Side-chain substitutions in a minibinder directed against a bacterial nucleotidyltransferase

The target, a nucleotidyltransferase from the bacterial candidate phyla, was represented by the sequence: MNLIDELFTVIDCLNRARINYAICGGIAVIIHGYPRLTKDIDIMILSEDRERVGESMKEIGYDISSGIIPFDVGKETERQVFRIIKIEGEDFLSLDFIMVSPFLEEVWQTREIQKLEKRNIVVVSREGLARMKRIAKRPQDIADLVNLGLEETDDS

The starting design was a helical minibinder of 84 residues: RELSPDERALADSLASALERFAAATPDPERVGERYVDVALTFLPPHLSPAAQRRLLRDLYLERVRDIPDPREAARYVVRAMASL

Here is the predicted structure of the unmutated complex.
């Protein structure tokens, strides 16, 4: 499966359903100017849209779901992820929907329209992307911050 | 033990993934690797490796109850657990 072709397939499906979204994660790193390999599609959505998103994604082959995965339960950074996969042959592609939480509200409100391959897409801002990666703190997230020039100099 | 509705839905999802991978290749080791890849994608990230294995076992046992042939059920277990 080609990741960018699948991204456009997902976005076209969301647009047909009139579901607001924002691209985040590794694809957002690429959009903001640091090309790197990524294996997953990460998209922010409103929690109220989760069921409609799940039904719409089945139409394009994303039909095996994790259910809701909670992160940082009990913390200010608490959030929920809805993960769906599409299987073709021996391969699969993971599609992560990150639901907007109070902590992520500013990231959602500052989402912006950019061009990707001559098409308009909605993506989190550079600042919004940095905020999401600072709470995730995986080695790839730290590397992305460095490569985009978004690392905090005051890490206290 | 009794699974919650969310855990039963997860078990059904993992069983569906296993069935699709098994249809794509006859090699049970490769099927097991893909199943584990999906399972690790889906499991709560805060669980210890031991807790993840216990949850996978419980999810699998729920699915196996619907496989009446004991030899087929045993084969299903081996494919699901080959890479754990």

The site lay across target strands bearing Asp63 to Ser66, Arg83, Ile85, Ile87 and Phe92, and took in a loop at Gly89 and Glu90. The binder engaged it mainly through its first two helices. All structures, and every gain, loss or retention of binding, were computed rather than measured. Each variant was made from, and compared with, the best design up to that point, termed the working design.

With p.Phe42Leu in helix 2, the binder was predicted to bind better. The phenylalanine had rested against target Ile64, Ser65, Ser66, Arg83 and Ile85, whereas leucine kept only the serines and Ile85. The smaller side chain may have fitted the strands more comfortably, although the contacts alone did not explain the gain. The substitution was carried forward.

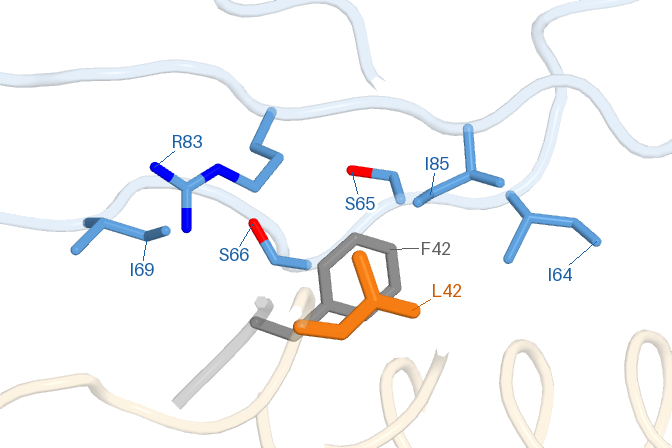
The p.Phe42Leu substitution beside target Ile64, Ser65, Ser66, Arg83 and Ile85, with the old side chain gray, the new one orange and target residues blue. The close-ups each come from a single predicted structure, whose polar contacts are dashed; the description keeps to bonds found in a majority of the models.

For p.Arg71Gln in helix 4, binding was expected to hold. Neither arginine nor glutamine made a lasting contact with the target, which probably made the charge dispensable. The working design kept Arg71.

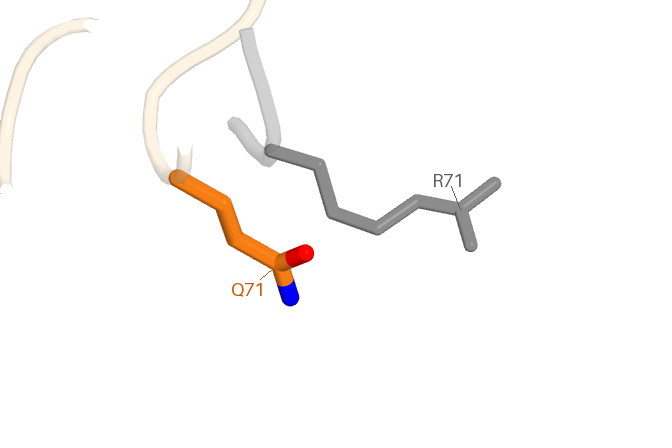
The p.Arg71Gln substitution, with no target residue near enough to draw.

The p.Ser83Ala variant was modelled as about as effective a binder as the working design. This helix 4 position formed no stable contact with the target, with or without its hydroxyl group, and serine was retained.

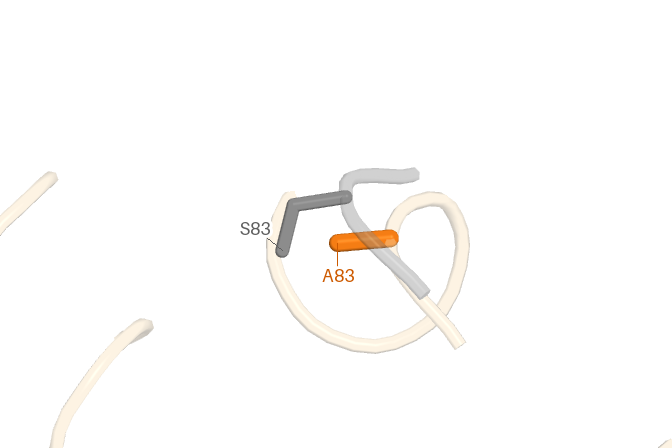
The p.Ser83Ala substitution, with no target residue within drawing range.

When p.Arg34Gln was made in helix 2, predicted binding was poorer. Arginine had hydrogen-bonded to the backbone of target Glu90 and lain against target Phe92. Glutamine preserved the hydrogen bond but leaned on Glu90 instead, so losing the aromatic neighbour may have mattered in this design. It was not adopted.

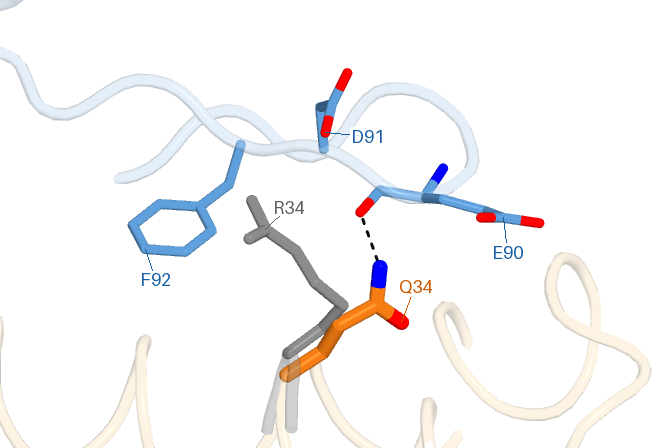
The p.Arg34Gln substitution beside target Glu90, Asp91 and Phe92.

With p.Arg34Lys and p.Val38Trp together in helix 2, the binder was predicted to bind far worse. Both original residues had touched target Phe92, and the variant could not be placed reliably on the target. Tryptophan may have been too bulky, but its effect was inseparable from that of lysine. Both were discarded.

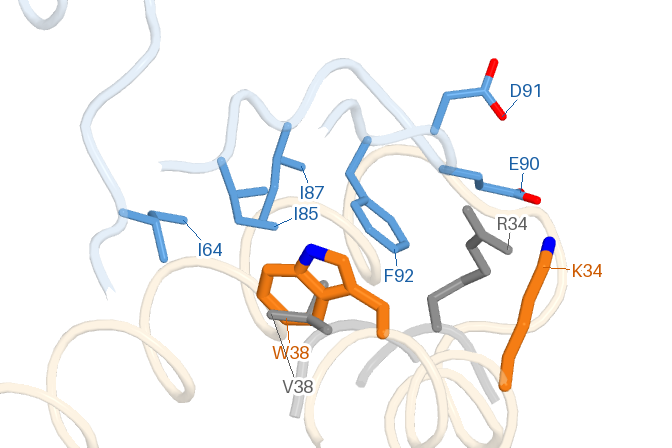
The p.Arg34Lys and p.Val38Trp variant laid onto the earlier pose, with target Ile64, Ile85, Ile87, Glu90 and Phe92.

For p.Phe21Ile in helix 1, binding was expected to fall sharply. The ring had covered target Ile87 and Glu90, whereas isoleucine only grazed Ile87. A new contact between binder Thr41 and target Phe92 did not compensate. Hydrophobic character without the reach of the ring seemed insufficient, and Phe21 stayed.

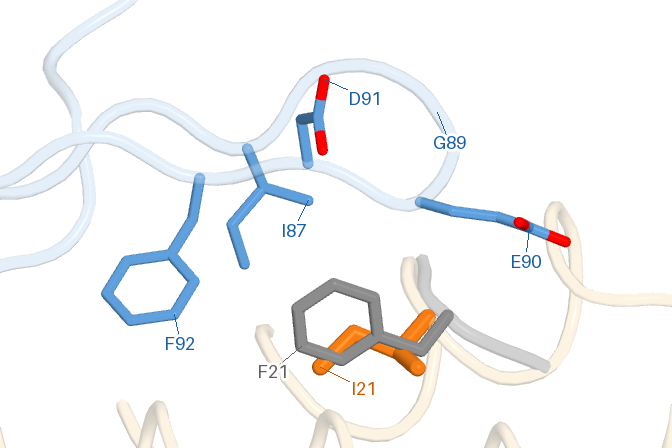
The p.Phe21Ile substitution beside target Ile87, Gly89, Glu90 and Phe92.

The p.Thr25Lys variant was computed to be a much weaker binder. Threonine, in the loop after helix 1, had sat against target Glu90. Lysine found no lasting partner despite its complementary charge, and binder Pro26 met Glu90 instead. A compact side chain apparently suited this loop better, and Thr25 was kept.

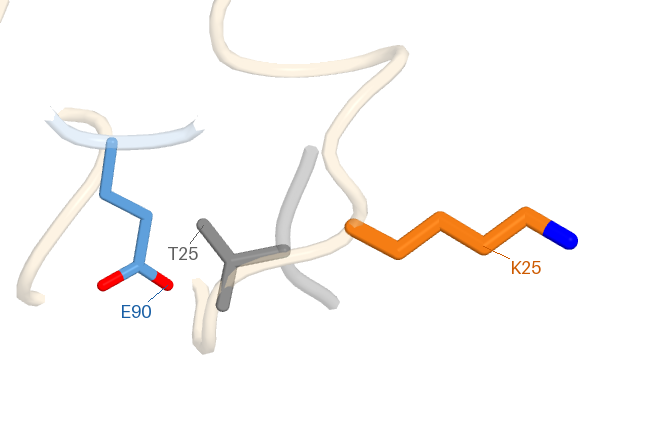
The p.Thr25Lys substitution beside target Glu90.

When p.Phe21Ser and p.Leu42Ile were combined, predicted binding was far poorer. Serine scarcely reached target Ile87 and lost Glu90, while isoleucine kept target Ile85 but left Ser65 and Ser66. Among other shifts, binder Thr25 parted from target Glu90. Removal of the ring could have sufficed, given the earlier result at binder position 21, so the cost of Ile42 remained unknown. Neither was retained.

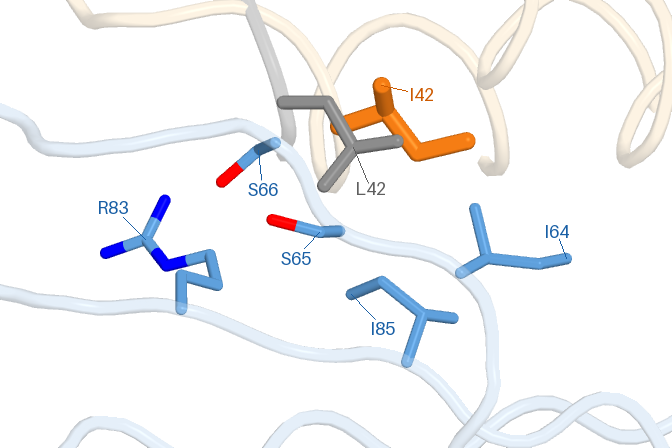
The p.Leu42Ile substitution beside target Ile64, Ser65, Ser66, Arg83 and Ile85.

With p.Arg30Val in helix 2, the binder was predicted to bind worse. Arginine had formed a salt bridge with target Glu90, which the short, uncharged valine hardly touched. Binder Arg34 also moved from target Phe92 to Glu90. The missing charge pair was the likeliest cause, and Arg30 remained.

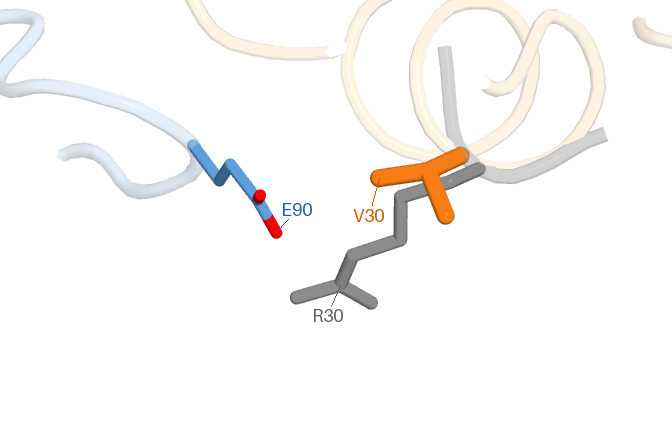
The p.Arg30Val substitution beside target Glu90.

For p.Phe21Gln with p.Ala24Lys, both in helix 1, binding was expected to fall steeply. Glutamine still met target Ile87 but not Glu90, and lysine lost the alanine's contact with target Gly89. Binder Arg20 and Thr25 also withdrew from target Ile87 and Glu90, respectively. The fit around the target loop seemed to have loosened, though neither substitution could be blamed alone. The pair was set aside.

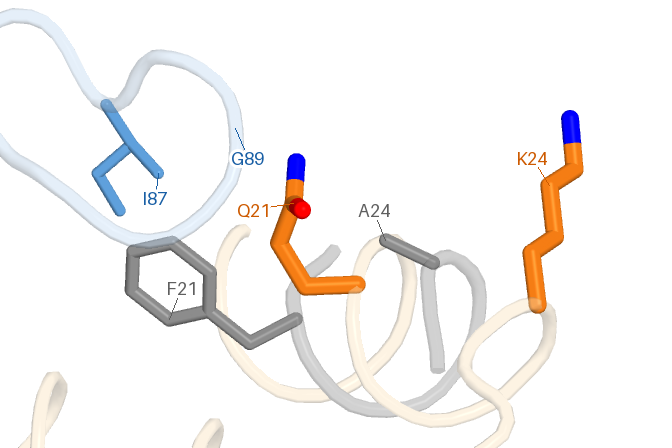
The p.Phe21Gln and p.Ala24Lys substitutions beside target Ile87 and Gly89, with the old binder laid onto the new pose.

The p.Ala17Arg variant was modelled as a far weaker binder. This helix 1 alanine had only brushed target Ile64 and Ile87, and with arginine no dependable bound arrangement emerged. There was probably little room for a long, charged side chain beside these hydrophobic residues. Alanine was kept.

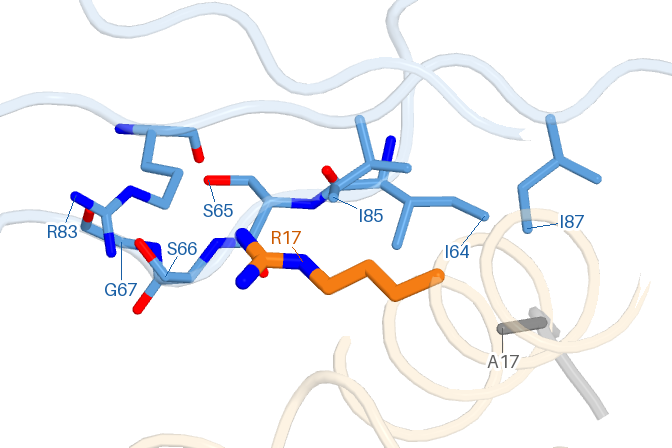
The p.Ala17Arg variant laid onto the earlier pose, with target Ile64, Ser65, Ser66, Arg83, Ile85 and Ile87.

When p.Ala24Pro and p.Arg30Phe were introduced together, predicted binding was much poorer. The contact with target Gly89 and the salt bridge to target Glu90 both disappeared, and binder Thr25 lost Glu90 too, although binder Leu42 gained target Ile64. Proline may have distorted helix 1, and phenylalanine offered no charge, but their contributions were unresolved. Neither was carried forward.

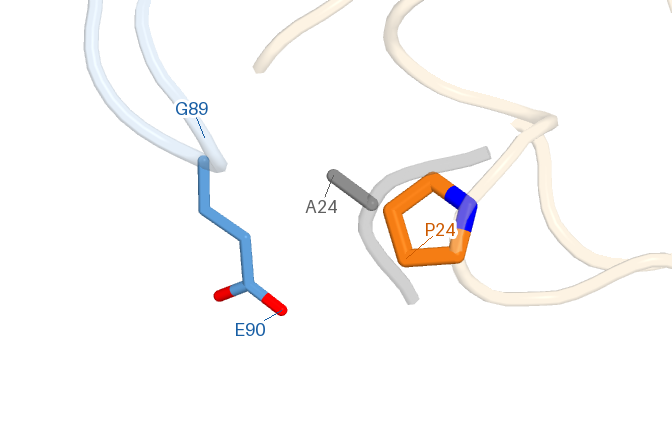
The p.Ala24Pro substitution beside target Gly89 and Glu90.

With p.Leu10His in helix 1 and p.Val38His in helix 2, the binder was predicted to bind far worse. Leucine had lightly touched target Ser65 and Ser66, and valine had rested on target Phe92. The variant had no trustworthy placement, so a poor fit of either polar ring was only a conjecture. The working design was unchanged.

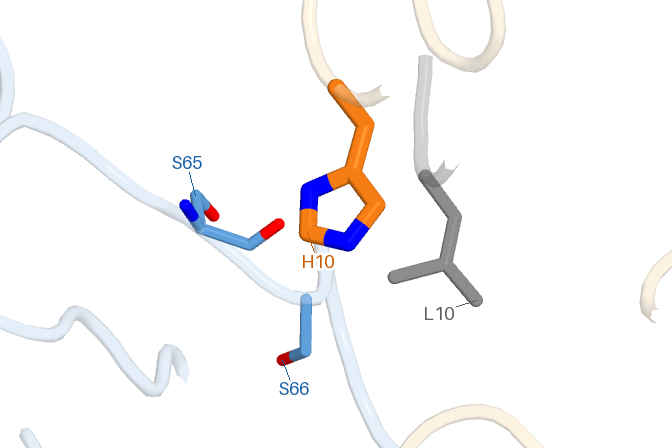
The p.Leu10His substitution beside target Ser65 and Ser66, with the variant laid onto the earlier pose.

For p.Ser16Val in helix 1 with p.Leu61Glu in helix 3, binding was expected to rise. Serine had scarcely reached target Ile64, whereas valine settled against it. Binder Leu42 also gained Ile64, while binder Pro45 left target Ile69 and Phe71. Binder position 61 made no lasting target contact in either form. Better hydrophobic cover of Ile64 was a plausible explanation, but neither substitution was tested alone. Both entered the working design.

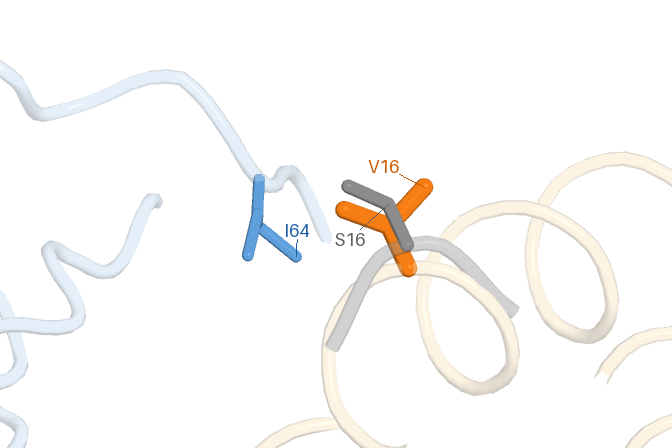
The p.Ser16Val substitution beside target Ile64.

The p.Val38Asn variant was computed to be a much weaker binder than the new working design. Valine had spanned target Ile85 and Phe92, while asparagine kept only Phe92, leaving binder Thr41 to meet Ile85. A polar amide was probably ill suited to this hydrophobic patch, and Val38 stayed.

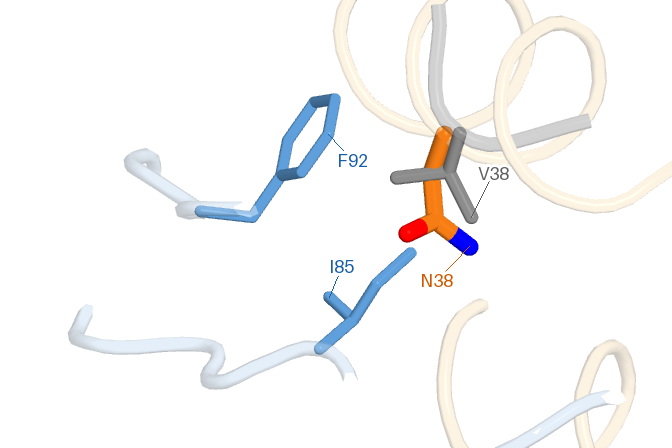
The p.Val38Asn substitution beside target Ile85 and Phe92.

When p.Phe21Tyr and p.Arg34Glu were combined, predicted binding was far poorer. Tyrosine preserved the ring's contacts with target Ile87 and Glu90, and binder Thr25 gained a hydrogen bond to Glu90. Arginine had by now lain against Glu90, but glutamate only skimmed it and target Phe92. Repulsion between the carboxylates was plausible, though a penalty from the tyrosine hydroxyl could not be excluded. Both were discarded.

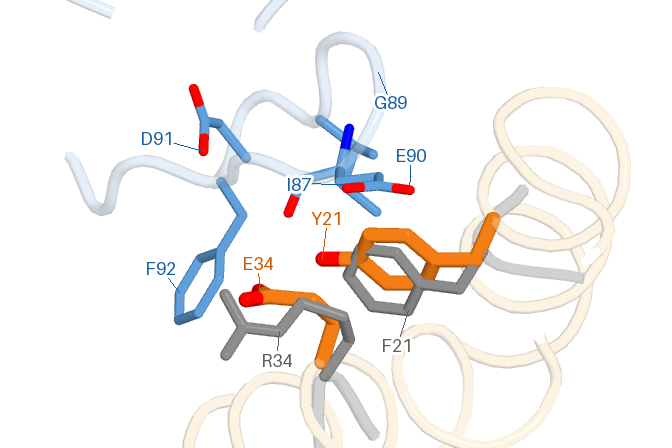
The p.Phe21Tyr and p.Arg34Glu substitutions beside target Ile87, Gly89, Glu90, Asp91 and Phe92.

With p.Arg34Asn in place, the binder was predicted to bind about the same. Asparagine replaced the arginine's packing against target Glu90 with a hydrogen bond, suggesting that positive charge was not essential here. Unlike the earlier glutamine, it replaced an arginine that no longer rested on target Phe92, which might explain the difference. The working design kept Arg34.

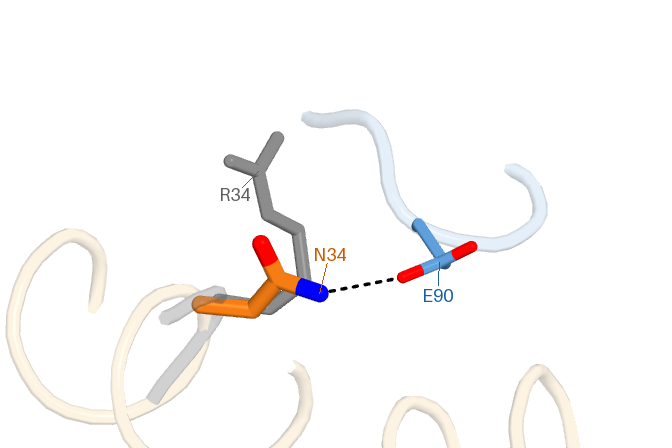
The p.Arg34Asn substitution beside target Glu90.

For p.Phe21Val, binding was expected to fall greatly. Valine lost target Glu90 and hardly reached Ile87, while binder Thr25 and Val38 parted from target Glu90 and Ile85, respectively. New contacts from binder Ala17 to target Ile64 and from binder Arg34 to the backbone of target Gly89 did not compensate. A smaller side chain again seemed unable to replace the ring, which was retained.

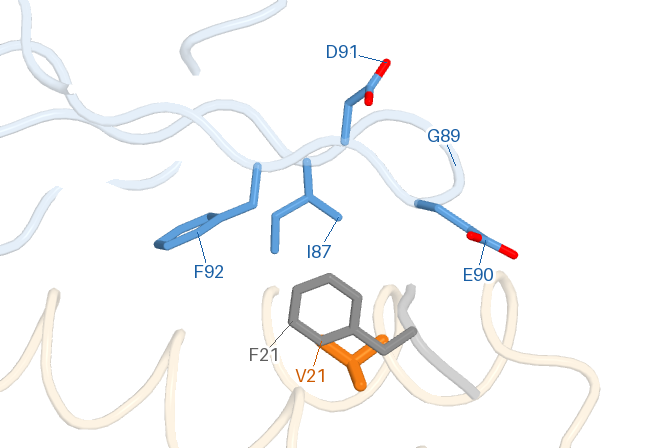
The p.Phe21Val substitution beside target Ile87, Gly89, Glu90 and Phe92.

The best design overall carried p.Ser16Val, p.Leu42 in place of phenylalanine (p.Phe42Leu) and p.Leu61Glu. Its interface was modelled with confidence, and it was predicted to bind far better than the starting design. Its sequence was: RELSPDERALADSLAVALERFAAATPDPERVGERYVDVALTLLPPHLSPAAQRRLLRDLYEERVRDIPDPREAARYVVRAMASL

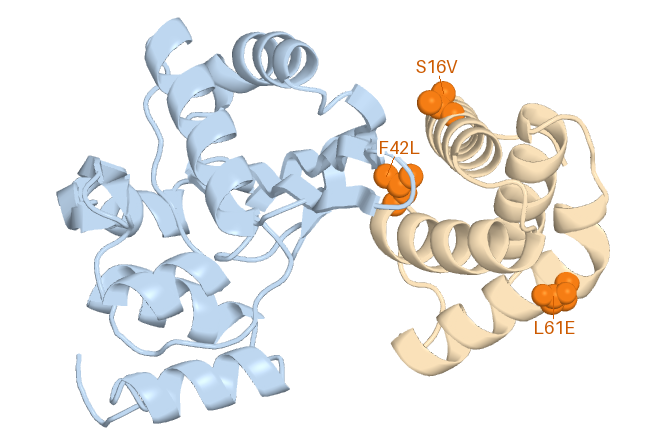
The final complex, with the target pale blue, the binder pale orange and the side chains that differ from the start as orange spheres.

Taken together, the predictions favored close hydrophobic cover of the target strands. On the binder, this meant phenylalanine at position 21 against target Ile87 and Glu90, valine at 38 across target Ile85 and Phe92, and leucine rather than phenylalanine at 42. Valine at 16, against target Ile64, probably helped as well. Around the target loop, they favored compact residues at binder positions 24 and 25 and arginine at 30 to pair with target Glu90, while binder position 34 accepted arginine or asparagine. The hydrogen bonds from binder Ser13 and Thr41 to target Ser65 and Arg83, and the salt bridge from binder Arg20 to target Asp63, persisted but were not tested.

The predictions disfavored smaller side chains at binder position 21, long charged ones at 17 or 25, loss of the salt bridge at 30, glutamine at 34 and a polar amide at 38. Bulky rings at 38, glutamate at 34 and proline or lysine at 24 appeared only in unfavorable pairs, so the case against them was less certain.